Substitutions in a minibinder against a Caulobacter MarR family regulator

The binder covered a largely helical surface of this transcriptional regulator. A short loop bearing an exposed aspartate lay beside a shallow patch of alanines and leucines, with polar residues near the C-terminus off to one side. All structures were models, and computation rather than measurement decided whether a substitution strengthened binding, weakened it or left it alone.

Target: MPVAPDRRLIFLLNAGHRRVQRWLEVKMAAKGGLTAAQSGVLFYLSEHDGALIGEAADALDLAPSAMTGLIDRMTKVELVERRADPKDGRAMRLHLTDKGRAAREEAKAGLQGIKAQLTEGFSDDEIDVVARWLASLQTKFPKGDAL

Starting binder, 74 residues: SSGLTEEEVEEELRAFRRQKNFIINEMERLGASEELLEEMAEFFRALIRAFAEDPSLAEPVTEIFMFYRLLLYL

Co-folded model of the target and the binder:
Amino acid sequence: MPVAPDRRLIFLLNAGHRRVQRWLEVKMAAKGGLTAAQSGVLFYLSEHDGALIGEAADALDLAPSAMTGLIDRMTKVELVERRADPKDGRAMRLHLTDKGRAAREEAKAGLQGIKAQLTEGFSDDEIDVVARWLASLQTKFPKGDAL
Amino acid sequence: SSGLTEEEVEEELRAFRRQKNFIINEMERLGASEELLEEMAEFFRALIRAFAEDPSLAEPVTEIFMFYRLLLYL
């Protein structure tokens, strides 16, 4: 609902930031939810189904051991599966399962929902003004300026 | 993970540095000031140092980097 104009902008900025940050932390910590790394793999494989594990690791900037552990955990919860490459039986390719595709769509909808929540009730022009003002703070209050 | 070899630790360090560079470059493209970029780079370097001192932190540090990559889309 519309809020009476309160122009204590530093208070509002601090309170708003802390509220959104806490909400995101709780959302990401929910049991049974996807981790950030799992989400990254789902998004990558939705566009590159059948990728080699090394290709996925490179794209996500993950070390081989980190990627292997991540894929092992995702396989155990049936989000991804490994299949042997029919042309090269030594190569293992990663595929999304039906559950993995559903989880990817849920993650995408979650991110889209957060973006919509952030701007709800304001026009594009109003959000542009907010964005410009927030960005300007970086130059108006330089690091280390004691005055 | 438990029991990373020395080679695996070095691979993780290289990967974390690439994560830092990627995130910092994207923040710069999005208009972040030099001051904010320096502050975030120091934060990521501190995470990398924490992993270097305790390699059991590999997974939580990975999740922090991947979380910041997701924030680039919000």

The binder's first helix ran along target residues L60 to S65, its second reached target Q138 and K143, and its third crossed target T35, A36 and A37. Each variant was built on the current lead, initially the starting binder, and compared with it. Substitutions always refer to the binder.

E59->R + E63->W ranked far worse. In the third helix, E59 had formed a salt bridge with target R73, while E63 had hydrogen-bonded to target T35 and the backbone of A36 and A37. The variant could not be placed reliably. Charge repulsion at 59 and lost hydrogen bonds at 63 were both plausible causes.

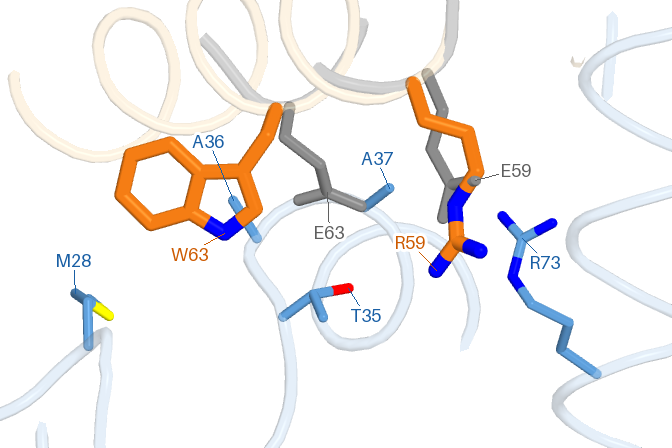
E63->W and E59->R near target T35, A36, A37 and R73, laid onto the earlier pose, with old side chains gray, new ones orange and target residues blue. The close-ups each come from a single predicted structure, whose polar contacts are dashed; only those that persist from model to model count as bonds in the text.

E12->Y + E35->D was predicted to be helpful and became the current lead. In the first helix, Y12 kept the glutamate's contact with target A63 and added A66, small nonpolar surfaces suited to an aromatic ring. In the second, D35 only grazed target Q138, P142 and K143, whereas E35 had rested against K143. Binder M66 also gained target L62. Neither substitution was tested alone here.

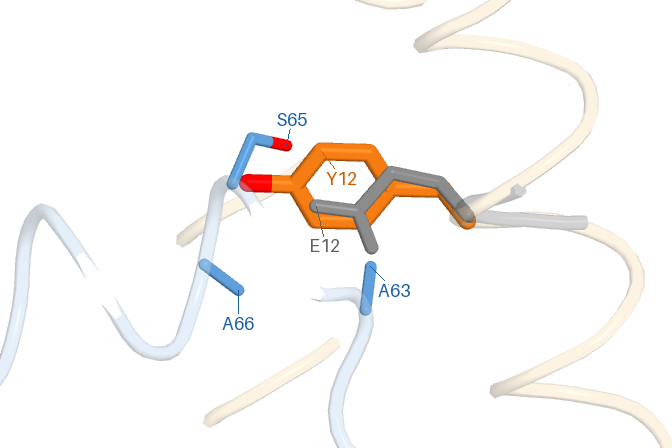
E12->Y beside target A63, S65 and A66.

D35->N + Y73->F was predicted to be harmless, and the lead stayed. N35 settled against target Q138 and hydrogen-bonded to its backbone, without evident benefit. At the end of the third helix, the ring at 73 brushed target K115 with or without its hydroxyl.

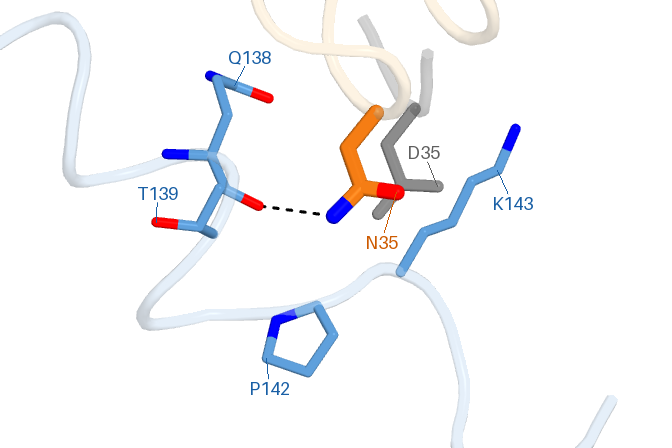
D35->N near target Q138, T139, P142 and K143.

M66->I + R69->Y ranked far worse. Both sat in the third helix, M66 against target A36, A37 and L62, and R69 against target L60, with a salt bridge to D61 and a hydrogen bond to the A59 backbone. No dependable pose emerged. Tyrosine could not replace that charge, and branched isoleucine may have fitted less well than flexible methionine.

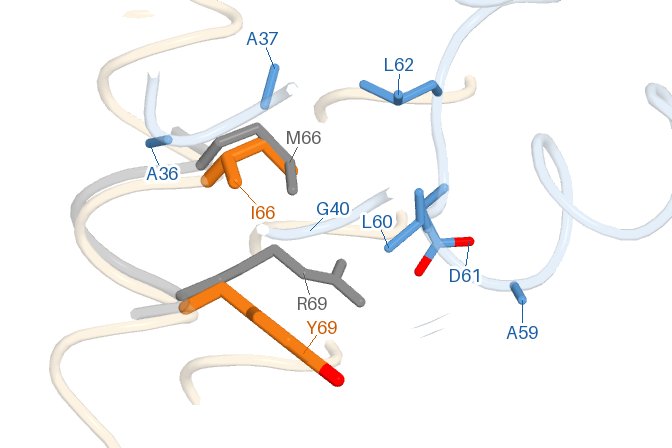
M66->I and R69->Y among target A36, A37 and A59 to L62.

R18->Y was predicted to be harmful. From the first helix, arginine had lain against target D61 and paired with its charge, while tyrosine made only glancing contact. Binder R69 also lost its hydrogen bond to target A59. The aspartate seemed to favor a second positive partner.

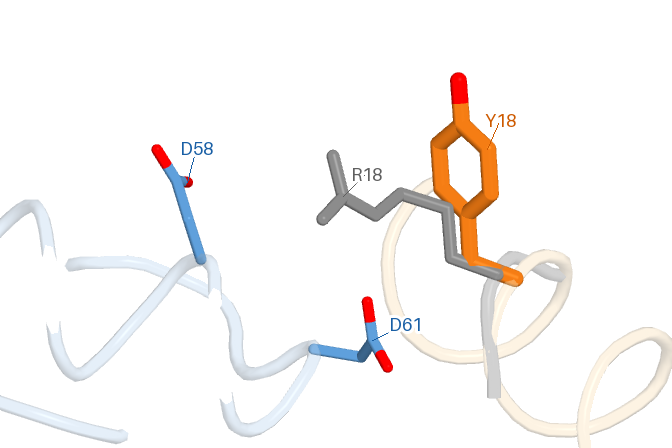
R18->Y beside target D58 and D61.

A15->W + L71->Y ranked far worse. A15, in the first helix, had nestled against target L62 and A63, and L71, in the third, had just reached target L24. The modelled complex became uncertain. Tryptophan may have overfilled the space at 15, although the tyrosine could have contributed.

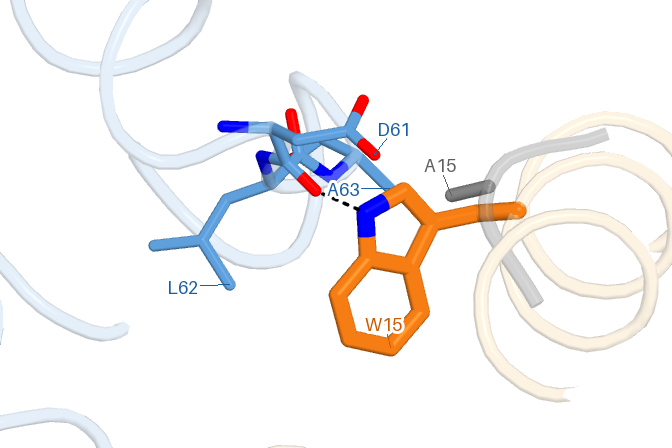
A15->W next to target D61, L62 and A63.

E38->D + R69->K ranked worse. Position 38, in the second helix, went from no stable contact to a faint one with target K143. K69 kept the salt bridge with target D61, but its backbone hydrogen bond moved from A59 to L60. Binder Q19 lost its own bond to L60, while binder L74 gained target K115. Charge alone may not have reproduced arginine's arrangement, though the lysine was not isolated.

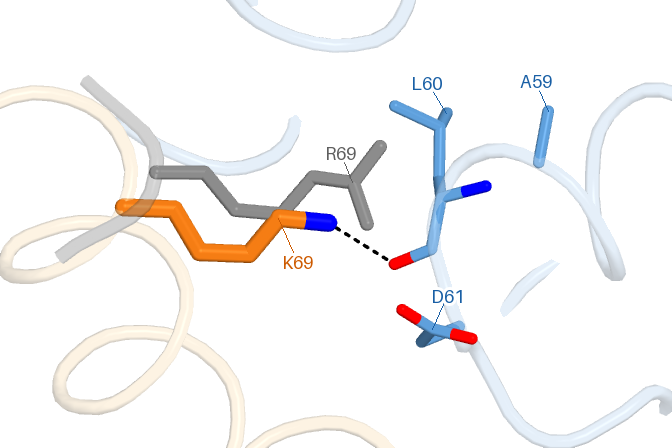
R69->K beside target A59, L60 and D61.

E11->D + D35->E left the ranking about level and was not kept. Either acid at 11, in the first helix, rested on target P64. E35 made firmer contact with target P142 and K143, including a backbone hydrogen bond to K143, but the pair brought no net gain.

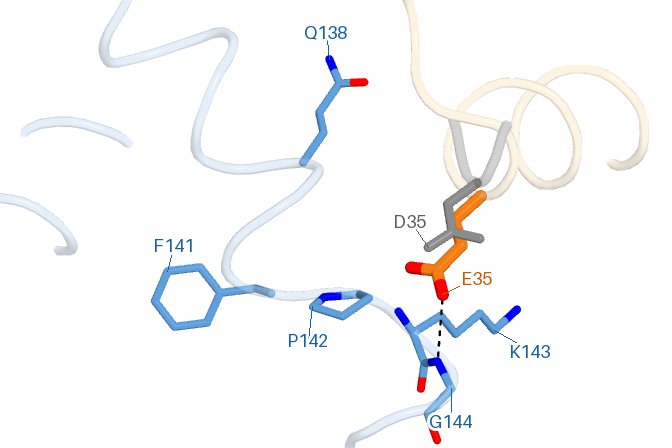
D35->E near target Q138, P142 and K143.

S33->L + M66->H was predicted to be very harmful. S33, in the loop before the second helix, had hydrogen-bonded to target Q138, which a leucine side chain cannot do. Histidine put a polar ring where methionine had met nonpolar target A36, A37 and L62. With no trustworthy pose, either could have been responsible.

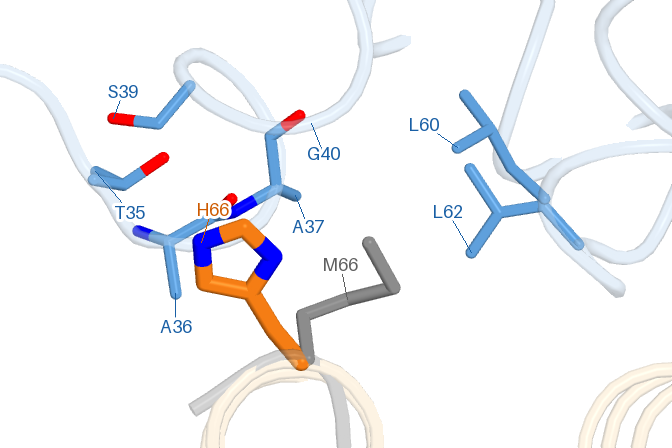
M66->H near target A36, A37 and L62, laid onto the earlier pose.

I64->R ranked better and became the current lead. Neither side chain at this third-helix position held a steady contact with the target. Binder F67 gained target L24, while binder S33 stopped lying against target Q138. The effect may have been indirect, since the contacts offered no clear explanation.

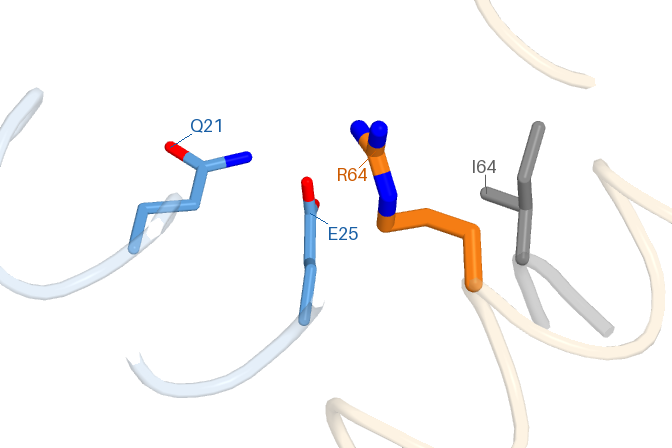
I64->R with target Q21 and E25.

D35->E alone was predicted to be harmless, leaving the lead unchanged. D35 now lay against target Q138, and the longer glutamate only skimmed Q138 and T139. Since restoring the original residue made little difference, Y12 looked the likelier source of the earlier gain from E12->Y + E35->D.

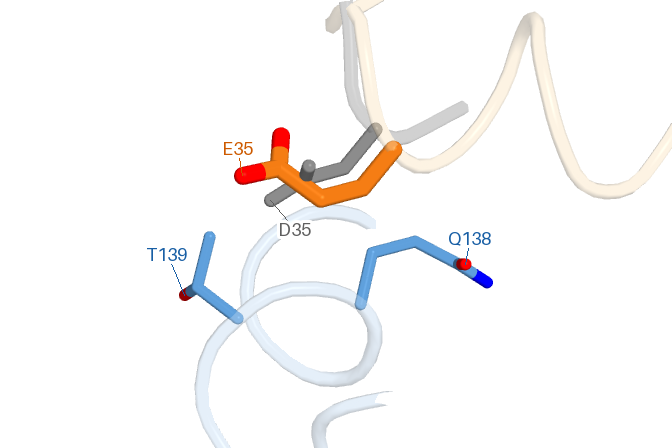
D35->E beside target Q138 and T139.

A15->V ranked far worse. Valine touched target L62 and A63 just as alanine had, and binder Y12 even gained a hydrogen bond to target S65, so the contacts did not explain the drop. Together with the tryptophan variant, this suggested a tight space, and valine also favors helices less than alanine does.

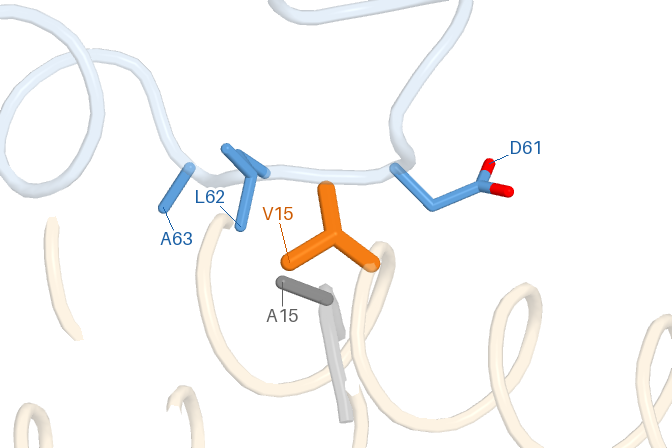
A15->V against target D61, L62 and A63.

E11->D + D35->Y was predicted to be helpful, and both were carried into the current lead. D11 stayed on target P64, while Y35 spread across target Q138 and T139, where aspartate had reached only Q138. The broader ring was the likelier contributor, as E11->D had already appeared in a neutral pair, but it was never isolated.

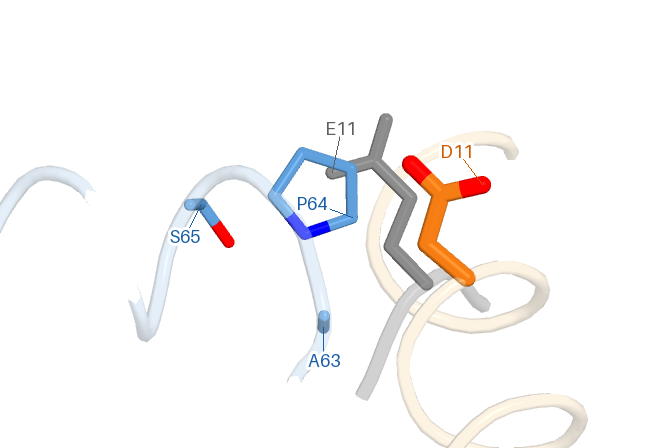
E11->D near target A63, P64 and S65.

E39->I ranked worse. This second-helix glutamate had leaned against target Q138, whereas isoleucine found no lasting partner. Binder E42 also lost its contact and salt bridge with target K143. A long polar side chain seemed better suited to this polar edge.

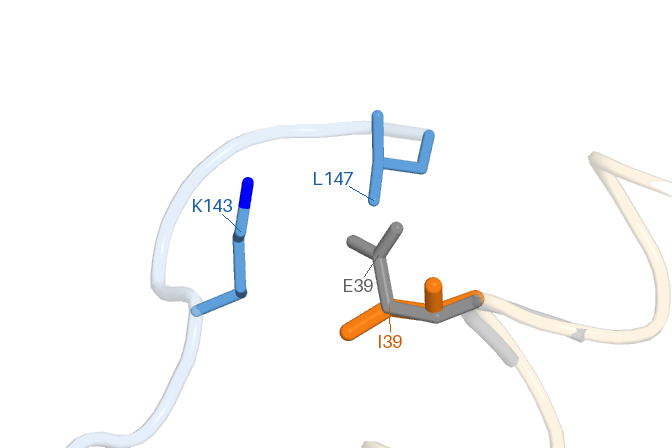
E39->I with target K143 and L147, the old binder laid onto the new pose.

E63->M was predicted to be very harmful. Methionine lost all steady contact with the target, including the hydrogen bonds to T35 and the backbone of A36 and A37. Binder L70 traded target F43 for M28, binder E42 loosened from target K143, and new hydrogen bonds from binder Y12 and R69 did not compensate. The carboxylate probably anchored the third helix, consistent with the earlier tryptophan variant.

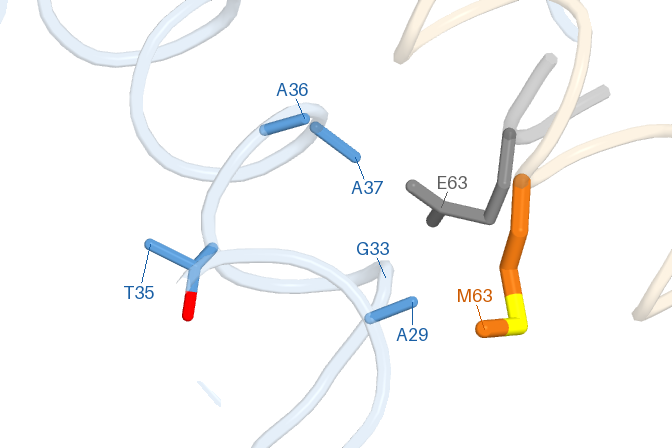
E63->M near target T35, A36 and A37.

Q19->D + Y73->Q ranked far worse and yielded no reliable pose. Q19, in the first helix, had hydrogen-bonded to the backbone of target L60 and D61, while Y73 had no stable partner in this lead. Suspicion therefore fell on aspartate, which is shorter, lacks the amide donor and would bring negative charge close to target D61, although the two substitutions were not separated.

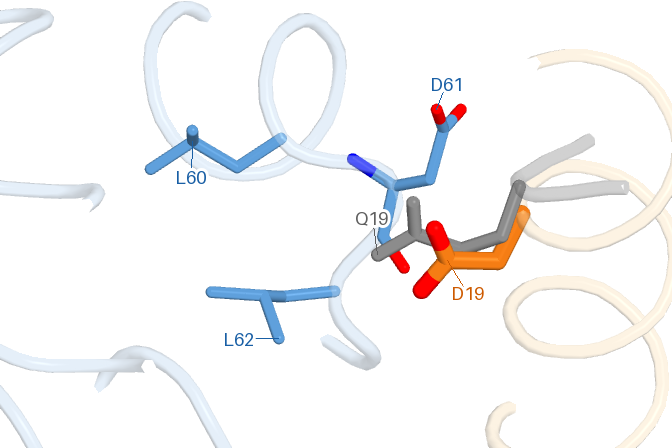
Q19->D beside target L60, D61 and L62.

E42->D + M66->I ranked worse. D42, in the second helix, kept the salt bridge with target K143 but no longer lay against it, perhaps because it was shorter. I66 retained target A36, A37 and L62. The milder penalty suggested that isoleucine alone had not caused the collapse with M66->I + R69->Y, though the lead had changed since.

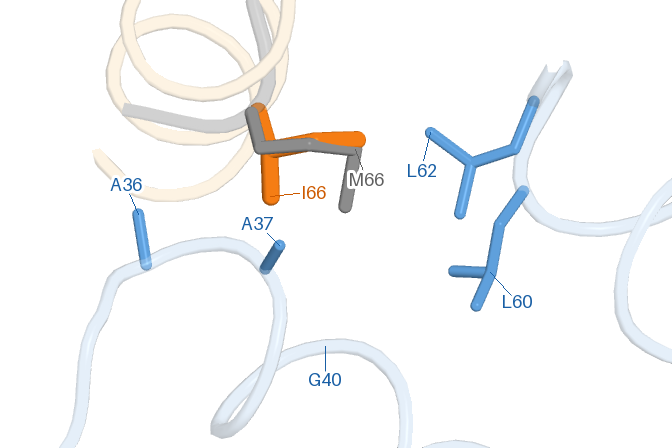
M66->I among target A36, A37, G40, L60 and L62.

The best design carried E11->D + E12->Y + E35->Y + I64->R relative to the start. It ranked far better than the starting binder, with a confidently predicted interface.

Final binder: SSGLTEEEVEDYLRAFRRQKNFIINEMERLGASEYLLEEMAEFFRALIRAFAEDPSLAEPVTERFMFYRLLLYL

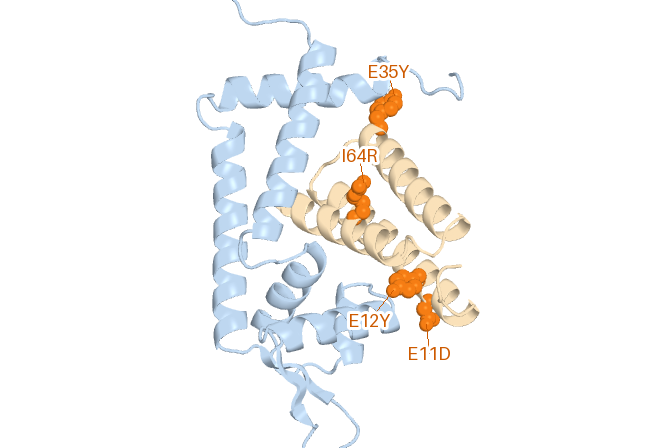
The final complex, with the target pale blue, the binder pale orange and side chains that differ from the start as orange spheres.

The predictions favored a binder that surrounded target D61 with arginines at 18 and 69 and a backbone-binding glutamine at 19, kept a small alanine at 15 against target L62 and A63, and placed glutamate at 63 against target T35 to A37. Single substitutions supported positions 15, 18 and 63, while the evidence for 19 and 69 came from pairs. Nonpolar binder M66, F67 and L70 covered the neighboring patch, and binder E59 met target R73.

Around that core, the models favored tyrosine at 12 over target A63 and A66, tyrosine at the otherwise tolerant position 35, glutamates at 39 and 42 facing target Q138 and K143, and arginine at 64 for reasons that remained unclear. They argued against adding bulk at 15, replacing the charged side chains at 18, 39 or 63 with uncharged, greasier ones, and, less certainly, shortening or altering the other partners of target D61.